Scientist: The target is an NlpC/P60 domain-containing protein from Devosiaceae.

Target sequence: MTRTEIVNAHIGTPYSLGGKKAGTVDCYGSARFLQRELFGRAMPDFAMPGTAGRSAIAAAISVHPERLQWREVDAPTDGALVTMARNVCGYHIGTWLEEDGGVIVHAIEDCGVVADTLPTLEAIGWRRFRFHLPI

Starting minibinder sequence: MAEFLLLRIYRPYFPKNPGERVNVVARFRDKSGRIFSVIVRNLPPRPKEDYTREVLEEAYRRYLQ

The two are predicted to dock like this:
């Protein structure tokens, strides 16, 4: 399958927290899928209870000798993990794809997997976008 | 008249190769205020048009079930 076929087949995948329902993902699960399928990058599977959302994101990009190492980069780059935050409670992750000026493909609650732009995510309140590439 | 309100249509990740298809996601609010989404699969890519008709038809079909 081509990259665009993989991405478009992934769009519309239903959301569940921790990916607990078959055939669903959460924000971390979508990022893990795209990093593996598009870039051959392994990210930990946190399907165990109690590891979801923010904890999974933090654990995946932390320094760990047996995992892929990540570093923050200054600008959006194709295949980067994108972390973002909203006000008090929101932490979120997606994958930056360098097509048509760049989009973030991510899974959102009550919707599933979609492609968004930075201006759109900023307009709905997301802030502190950081981009991570493997070392 | 409308049982739901279209909030947003998410644009697909537009393919570069002929014959590739897209899935389109849209969000709605029902009359009770609950948010729901629909997906319409395997549509031809249309970079210059929206998918309003298709997502409304899918929402309507789901509502009538």
């Amino acid at each position: 399958m081509t990259r665009t076929e993989i991405v478009n087949a992934h769009i519309g995948t239903p959301y569940s927290l921790g990916g607990k329902k078959a055939g669903t993902v959460d924000c971390y699960g979508s990022a893990r899928f795209l990093q593996r399928e598009l870039f051959g990058r392994a990210m930990p599977d946190f399907a165990m209870p109690g590891t979801a959302g923010r904890s999974a994101i933090a654990a995946a990009i932390s320094v760990h000798p047996e995992r892929l190492q990540w570093r923050e980069v200054d600008a959006p780059t194709d295949g980067a993990l994108v972390t973002m935050a909203r006000n008090v409670c929101g932490y979120h992750i997606g994958t930056w794809l360098e097509e048509d000026g760049g989009v973030i493909v991510h899974a959102i609650e009550d919707c599933g997997v979609v492609a968004d732009t930075l201006p759109t995510l900023e307009a709905i309140g997301w802030r502190r976008f950081r981009f991570h590439l493997p070392i | 008249m409308a049982e739901f309100l279209l909030l947003r249509i998410y644009r697909p990740y537009f393919p570069k190769n002929p014959g590739e298809r897209v899935n389109v996601v849209a969000r709605f609010r029902d009359k009770s205020g609950r948010i729901f989404s629909v997906i319409v699969r395997n549509l031809p890519p249309r970079p210059k048009e929206d998918y309003t008709r298709e997502v409304l038809e899918e929402a309507y079909r789901r509502y009538l079930q």

Colleague: Every structure and binding effect discussed here is a computational prediction rather than a measurement.

Scientist: What happens with Arg8Tyr/Glu20Pro in the binder?

Colleague: Predicted binding is about the same, so the parent sequence stays. Arg8, on the binder's first strand, forms a salt bridge with the target's Asp116, whereas tyrosine only grazes the target's Thr120. In a binder loop, Glu20 hydrogen-bonds to the target's Thr2 and Thr4 but sits near the like charge of its Glu5. Proline makes no lasting contact, so relief from that repulsion may offset the lost bonds.

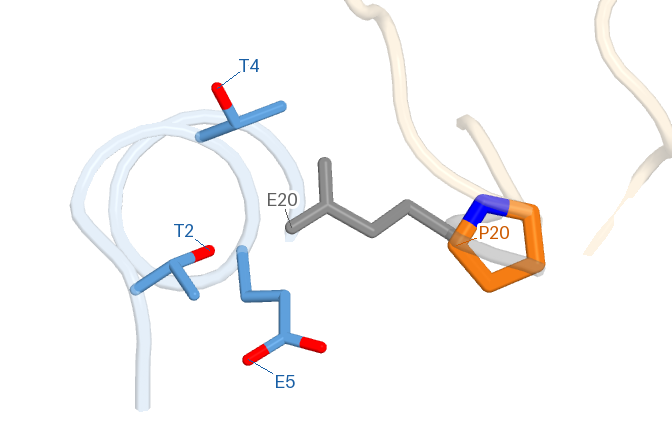
Glu20Pro near the target's Thr2, Thr4 and Glu5, with the old side chain gray, the new one orange and target residues blue. Throughout, dashed lines are the polar contacts of just the one model drawn; the description keeps to bonds found in a majority of the models.

Scientist: What about Leu7Thr, on the first strand?

Colleague: That variant is far more likely to bind, by the model, and becomes the parent sequence. Neither residue keeps a contact with the target, so the contacts don't explain the gain. Threonine's branched side chain suits strands and might steady this one, but that is conjecture.

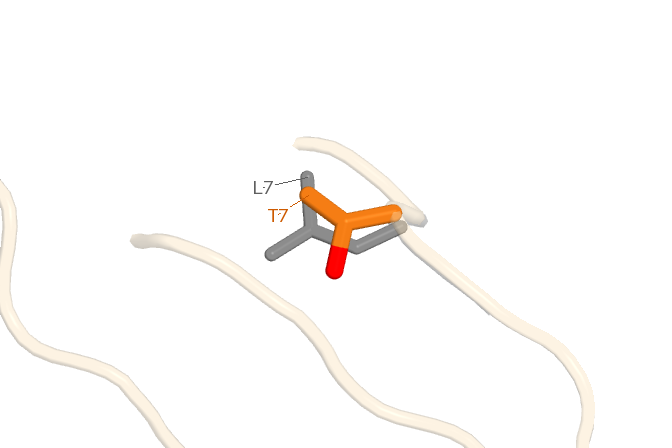
Leu7Thr, with no target residue close enough to be drawn.

Scientist: With Thr7 in place, what does Arg41Ala do?

Colleague: It is predicted to weaken binding and is dropped. Arg41, on the binder's third strand, brushes the target's Ile11 and Gly12, and alanine loses that touch. A long polar side chain may help here even through light contact.

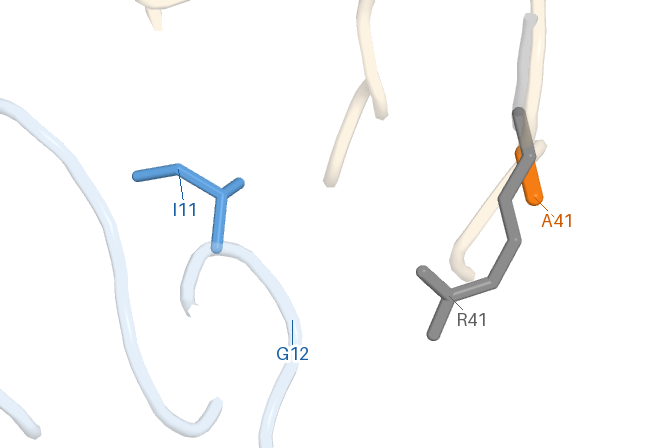
Arg41Ala beside the target's Ile11 and Gly12.

Scientist: And Ile39Phe, on the same strand?

Colleague: Predicted binding is much weaker, so isoleucine stays. Ile39 rests against the target's Gly12, while phenylalanine reaches the target's Ile11 as well. Glycine lets a partner come right up to the backbone, and a rigid ring may be too bulky for so close a fit.

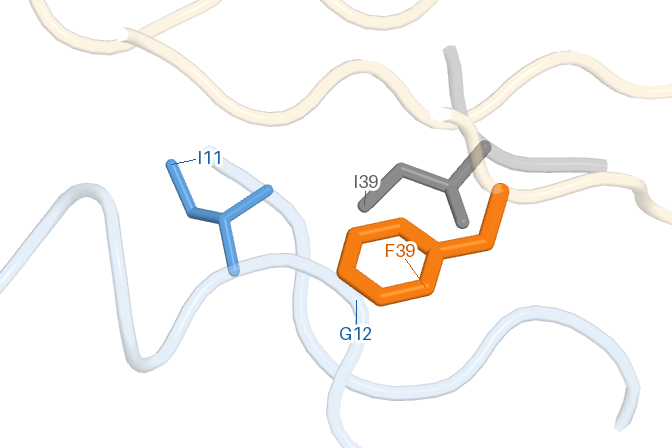
Ile39Phe against the target's Ile11 and Gly12.

Scientist: How does Ile35Phe fare?

Colleague: The calculation disfavors it, and it is set aside. Both side chains, on the binder's third strand, only skim the target's Asp110. The ring gains nothing beside that acidic residue, but the contacts don't account for the loss.

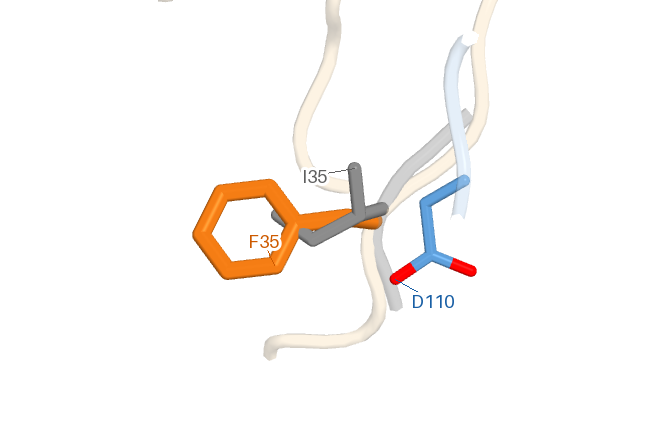
Ile35Phe near the target's Asp110.

Scientist: What does Tyr10Leu do?

Colleague: It makes the design far less likely to bind, by the model, and is not kept. Tyr10, on the binder's first strand, lies across the target's Ile108, Cys111, Val114 and Asp116. With leucine, the binder cannot be placed reliably, so its new contacts are uncertain. I infer that this largely nonpolar patch suits a broad, flat ring, and that being hydrophobic is not enough.

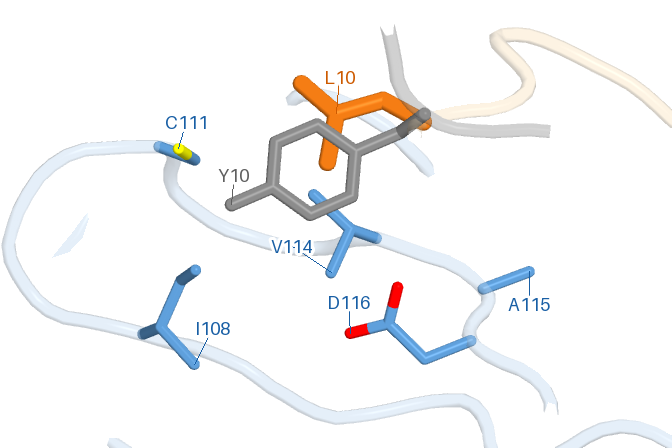
Tyr10Leu with the target's Ile108, Cys111, Val114, Ala115 and Asp116.

Scientist: What about Arg8Gln?

Colleague: That change is computed to be unfavorable, so Arg8 remains. Neutral glutamine gives up the salt bridge to the target's Asp116 and makes only glancing contact with that residue and the target's Thr120. It seems to offer little in exchange for the charge pair.

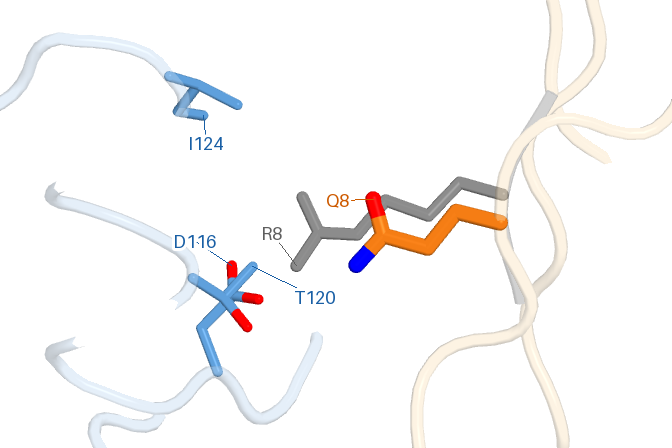
Arg8Gln near the target's Asp116, Thr120 and Ile124.

Scientist: How does Arg11His/Phe14Leu turn out, in the loop after the first strand?

Colleague: The pair is strongly disfavored by the calculation and is discarded. The binder's Arg11 hydrogen-bonds to the backbone of the target's Asp100 and leans on its Thr117. Histidine keeps Thr117 but trades that bond for contact with the target's Val103 and a backbone-to-backbone bond with its Ala115. Leu14 sits more closely against Asp100 than Phe14 does, while the binder's Tyr13 loses its backbone hydrogen bond to the target's Asn8. The loop may be seated less well, though neither change can be blamed alone.

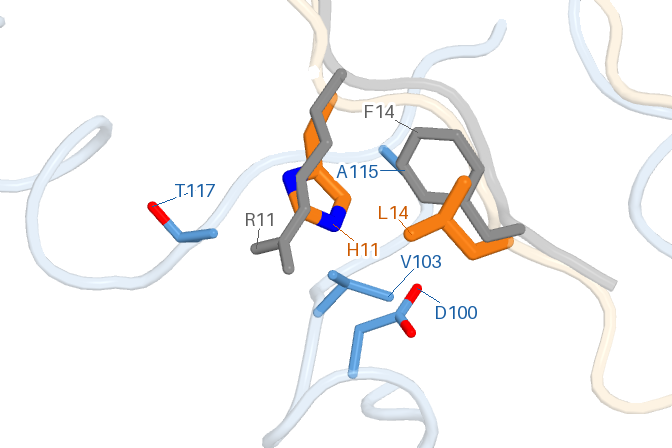
Arg11His/Phe14Leu with the target's Asp100, Val103, Ala115 and Thr117.

Scientist: And Tyr13Trp, in that same loop?

Colleague: It is predicted to weaken binding greatly, and the parent sequence stands. Both rings touch the target's Thr4, Val7, Asn8, Leu97, Glu99 and Val103. Tryptophan, however, loses the hydrogen bond to Glu99 and the backbone bond to Asn8, although the binder's Arg21 picks up a backbone bond to Asn8. The larger ring may push the loop out of position.

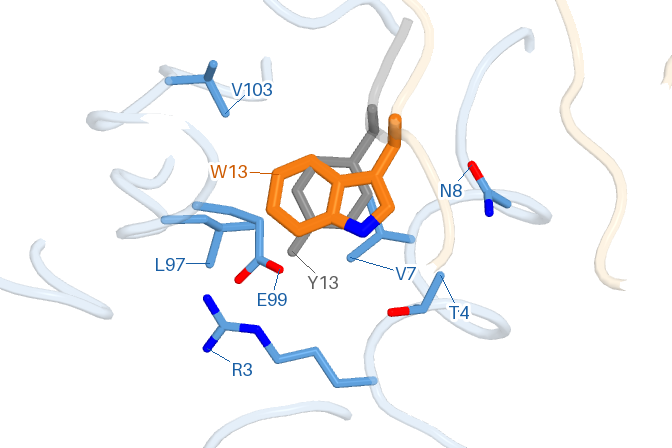
Tyr13Trp among target residues including Thr4, Val7, Asn8, Leu97, Glu99 and Val103.

Scientist: What comes of Tyr10His/Glu20Tyr?

Colleague: Predicted binding is weaker, and neither change is kept. Histidine retains the target's Val114 and hydrogen-bonds to its Asp116, but leaves Ile108 and Cys111. Tyr20 gives up the glutamate's contacts with the target's Thr2 and Thr4. Elsewhere, the binder's Pro15 meets Thr4, but its Arg8 loses the salt bridge, and its Tyr13 loses both the target's Val103 and the backbone bond to Asn8. The losses are widespread and can't be assigned to one change.

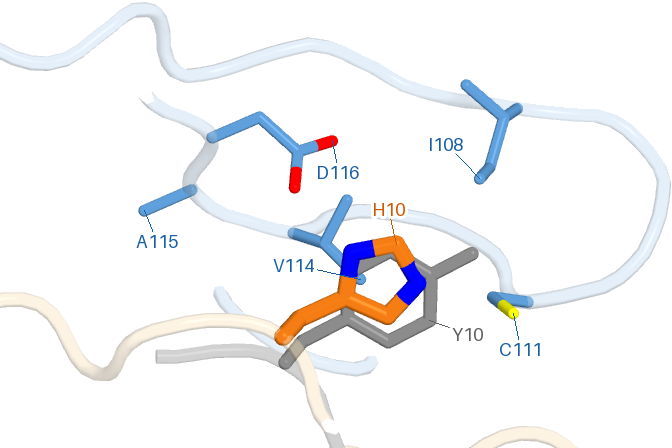
Tyr10His with the target's Ile108, Cys111, Val114, Ala115 and Asp116.

Scientist: What if Arg8Gln is paired with another change, as Arg8Gln/Arg27Ser?

Colleague: That variant is much less likely to bind, by the model, so both arginines stay. Gln8 again lacks the salt bridge to the target's Asp116. Arg27, on the binder's second strand, lies against the target's Cys111, which serine hardly reaches. Since Arg8Gln alone costs less, the length of Arg27 probably contributes too.

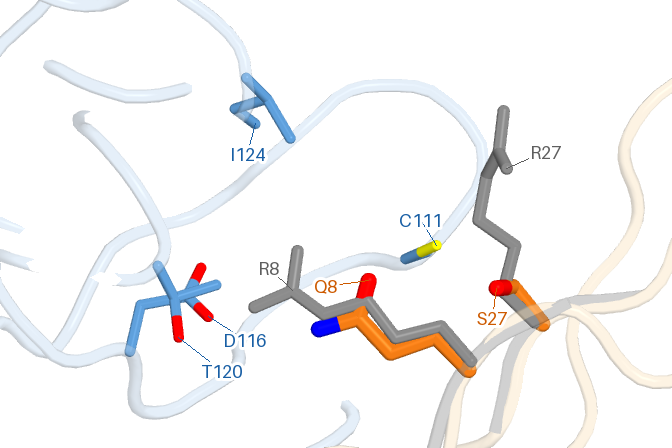
Arg8Gln/Arg27Ser with the target's Cys111, Asp116, Thr120 and Ile124.

Scientist: And Tyr10Leu/Arg11Lys?

Colleague: It is computed to be highly unfavorable and is left behind. The binder adopts a different pose, in which neither new residue stays in touch with the target. Tyr10's patch is abandoned, as are Arg11's contacts with the target's Asp100 and Thr117. Tyr10Leu is very costly by itself, so this says little about lysine.

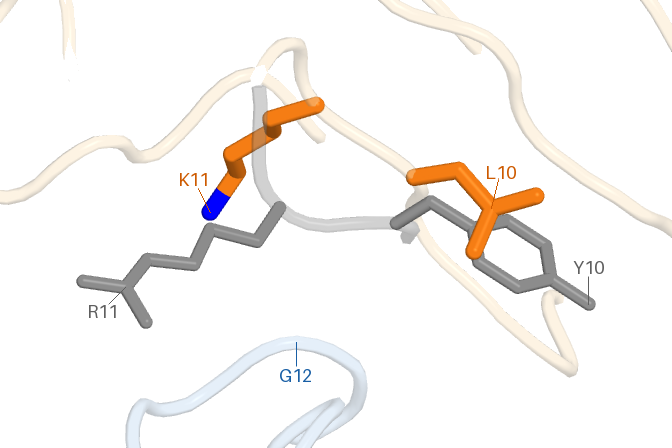
Tyr10Leu/Arg11Lys, with the old binder laid onto the new pose and the target's Gly12 drawn.

Scientist: What does Tyr13Leu/Phe14Lys do?

Colleague: The calculation favors it, and both changes enter the parent sequence. Leucine gives up the hydrogen bond to the target's Glu99 and touches fewer residues, yet still nestles against the target's Val7, Glu99 and Val103 and keeps the backbone bond to Asn8. Where Phe14 only brushes the target's Asp100, Lys14 makes a backbone hydrogen bond to it, and a positive charge may suit this acidic loop. Either change could be responsible, but the Glu99 bond appears dispensable in this pairing.

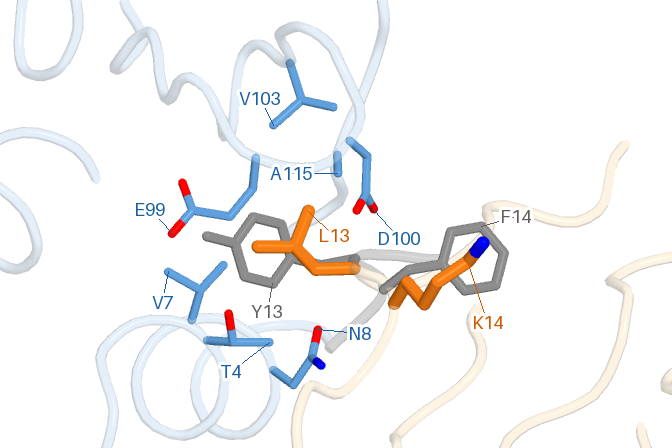
Tyr13Leu/Phe14Lys with target residues including Val7, Asn8, Glu99, Asp100 and Val103.

Scientist: On that parent sequence, how does Tyr10Ser fare?

Colleague: Predicted binding is weaker, so tyrosine stays. Here Tyr10 covers the target's Cys111 and Val114. Serine keeps Val114 and hydrogen-bonds to the backbone of the target's Ala115, but loses Cys111. The new bond apparently does not replace the ring's coverage.

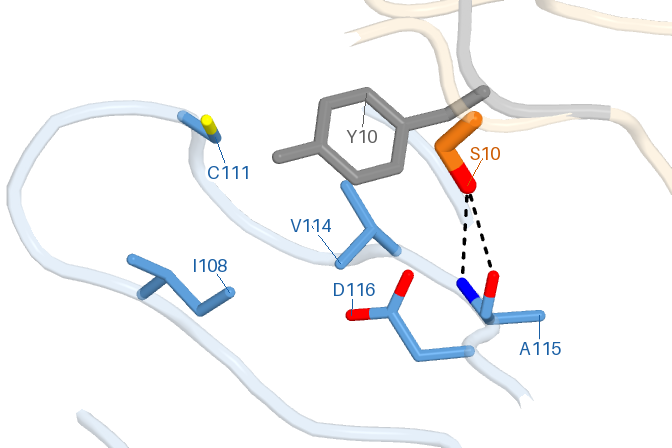
Tyr10Ser beside the target's Ile108, Cys111, Val114, Ala115 and Asp116.

Scientist: What about Pro15Ser, further along the binder's loop?

Colleague: It is predicted to strengthen binding and is carried forward. Proline just grazes the target's Thr4 and Asn8, and serine has no lasting contact. The gains appear elsewhere, as the binder's Lys14 settles against the target's Asp100 and its Val22 against the target's Asn8. Removing proline's backbone constraint may let these residues fit more closely.

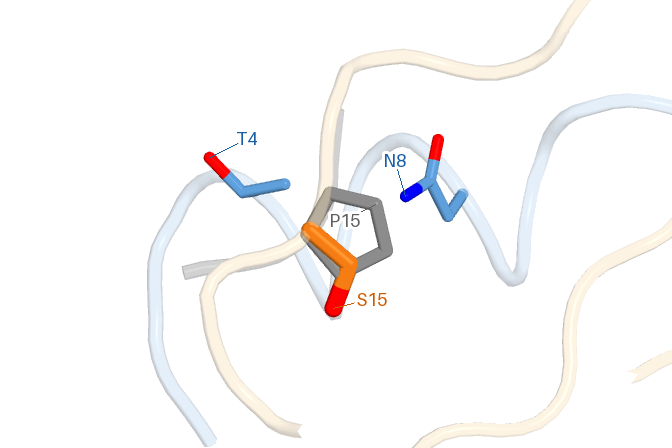
Pro15Ser near the target's Thr4 and Asn8.

Scientist: With Ser15 in place, what does Tyr10Ser do?

Colleague: The design is less likely to bind, by the model, and the change is dropped. Tyr10 now spans the target's Ile108, Cys111, Val114 and Asp116, of which serine retains only Val114. The binder's Arg27 also loses the target's Cys111, which suggests that the ring helps hold nearby contacts in place.

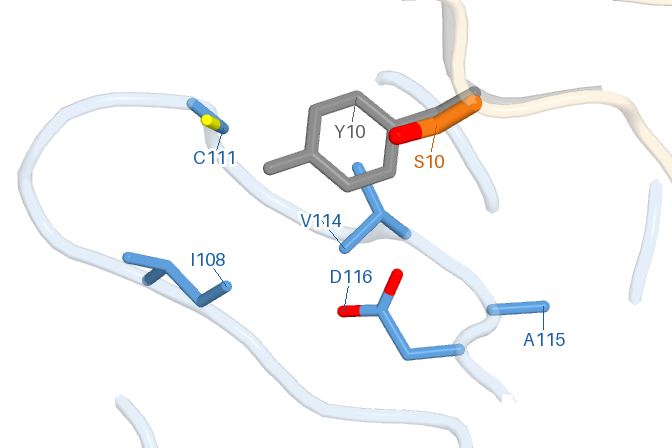
Tyr10Ser in the Ser15 design, with the target's Ile108, Cys111, Val114, Ala115 and Asp116.

Scientist: And Tyr10Ser/Leu64Gly?

Colleague: The calculation disfavors the pair, leaving the parent sequence as it is. Ser10 touches the target's Val114 and bonds to the backbone of its Ala115, but leaves the rest of the tyrosine's patch. The binder's Leu13 also loses the target's Thr4. Position 64, in the binder's helix, has no sustained target contact with either residue, and the serine alone could account for the outcome.

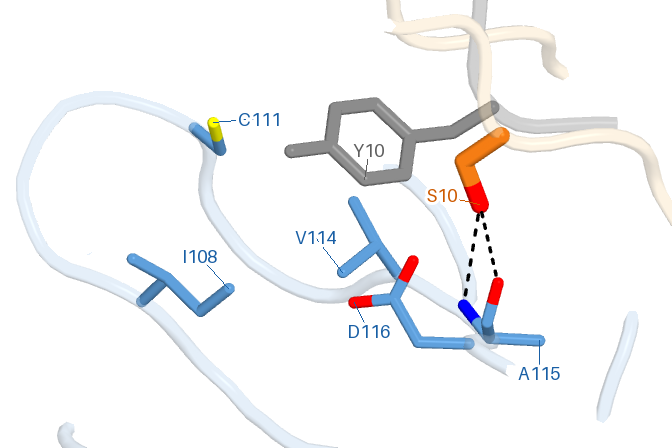
Tyr10Ser, from the paired variant, near the target's Ile108, Cys111, Val114, Ala115 and Asp116.

Scientist: What happens with Lys16Glu?

Colleague: Predicted binding is essentially unchanged, and lysine stays. Neither residue at this binder loop position engages the target, which probably explains why reversing the charge matters so little.

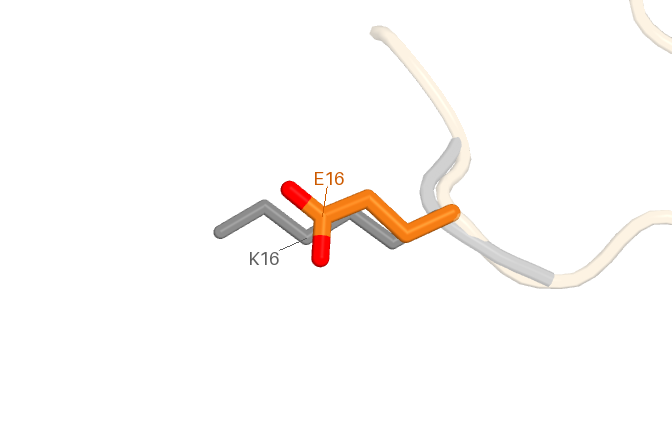
Lys16Glu, with no target residue near enough to be drawn.

Scientist: And Arg8Tyr by itself?

Colleague: It is computed to be about neutral, so Arg8 is retained. Tyrosine loses the salt bridge to the target's Asp116, but lies against the target's Thr120 and hydrogen-bonds to it. The charge pair therefore seems replaceable by a large polar side chain that finds another partner, which glutamine scarcely does.

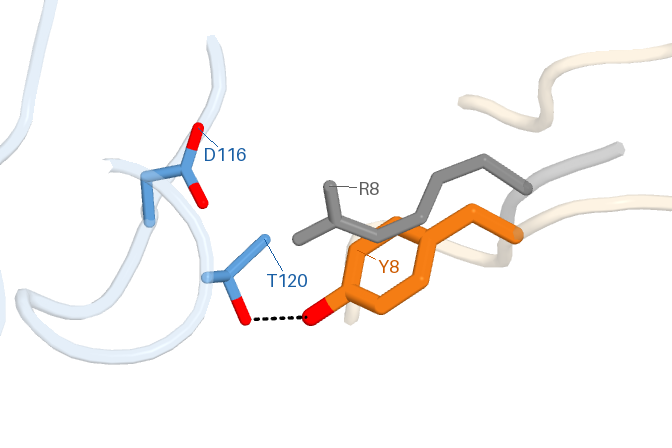
Arg8Tyr with the target's Asp116 and Thr120.

Scientist: Which design is best overall?

Colleague: The one carrying Leu7Thr/Tyr13Leu/Phe14Lys/Pro15Ser. It is far more likely to bind than the starting design, by the model, and its interface is predicted with confidence.

Final sequence: MAEFLLTRIYRPLKSKNPGERVNVVARFRDKSGRIFSVIVRNLPPRPKEDYTREVLEEAYRRYLQ

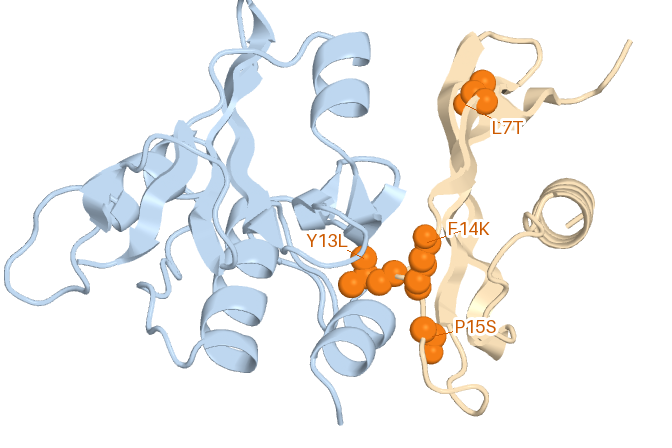
The whole final complex, with the target pale blue, the binder pale orange and the side chains that differ from the start as orange spheres.

Scientist: So what does this target want from a binder?

Colleague: The predictions favor tyrosine at binder position 10, covering the target's Ile108, Cys111, Val114 and Asp116, with the binder's Val25 and long Arg27 alongside. Position 8 suits arginine paired with the target's Asp116, or about equally tyrosine reaching its Thr120. Threonine is strongly favored over leucine at position 7, for reasons the contacts don't reveal.

In the binder's loop, they favor Leu13 together with Lys14, the leucine against the target's Val7 and Val103 with a backbone bond to Asn8, and the lysine beside its Asp100. Serine is preferred to proline at position 15, and Arg11 is best left in place, though it is never varied alone. On the third strand, Ile39 rests on the target's Gly12 and Arg41 hydrogen-bonds to that residue's backbone.

The predictions argue against leucine or serine at binder position 10, tryptophan at 13, phenylalanine at 35 or 39, and shortening the arginines to Gln8, Ala41 or probably Ser27.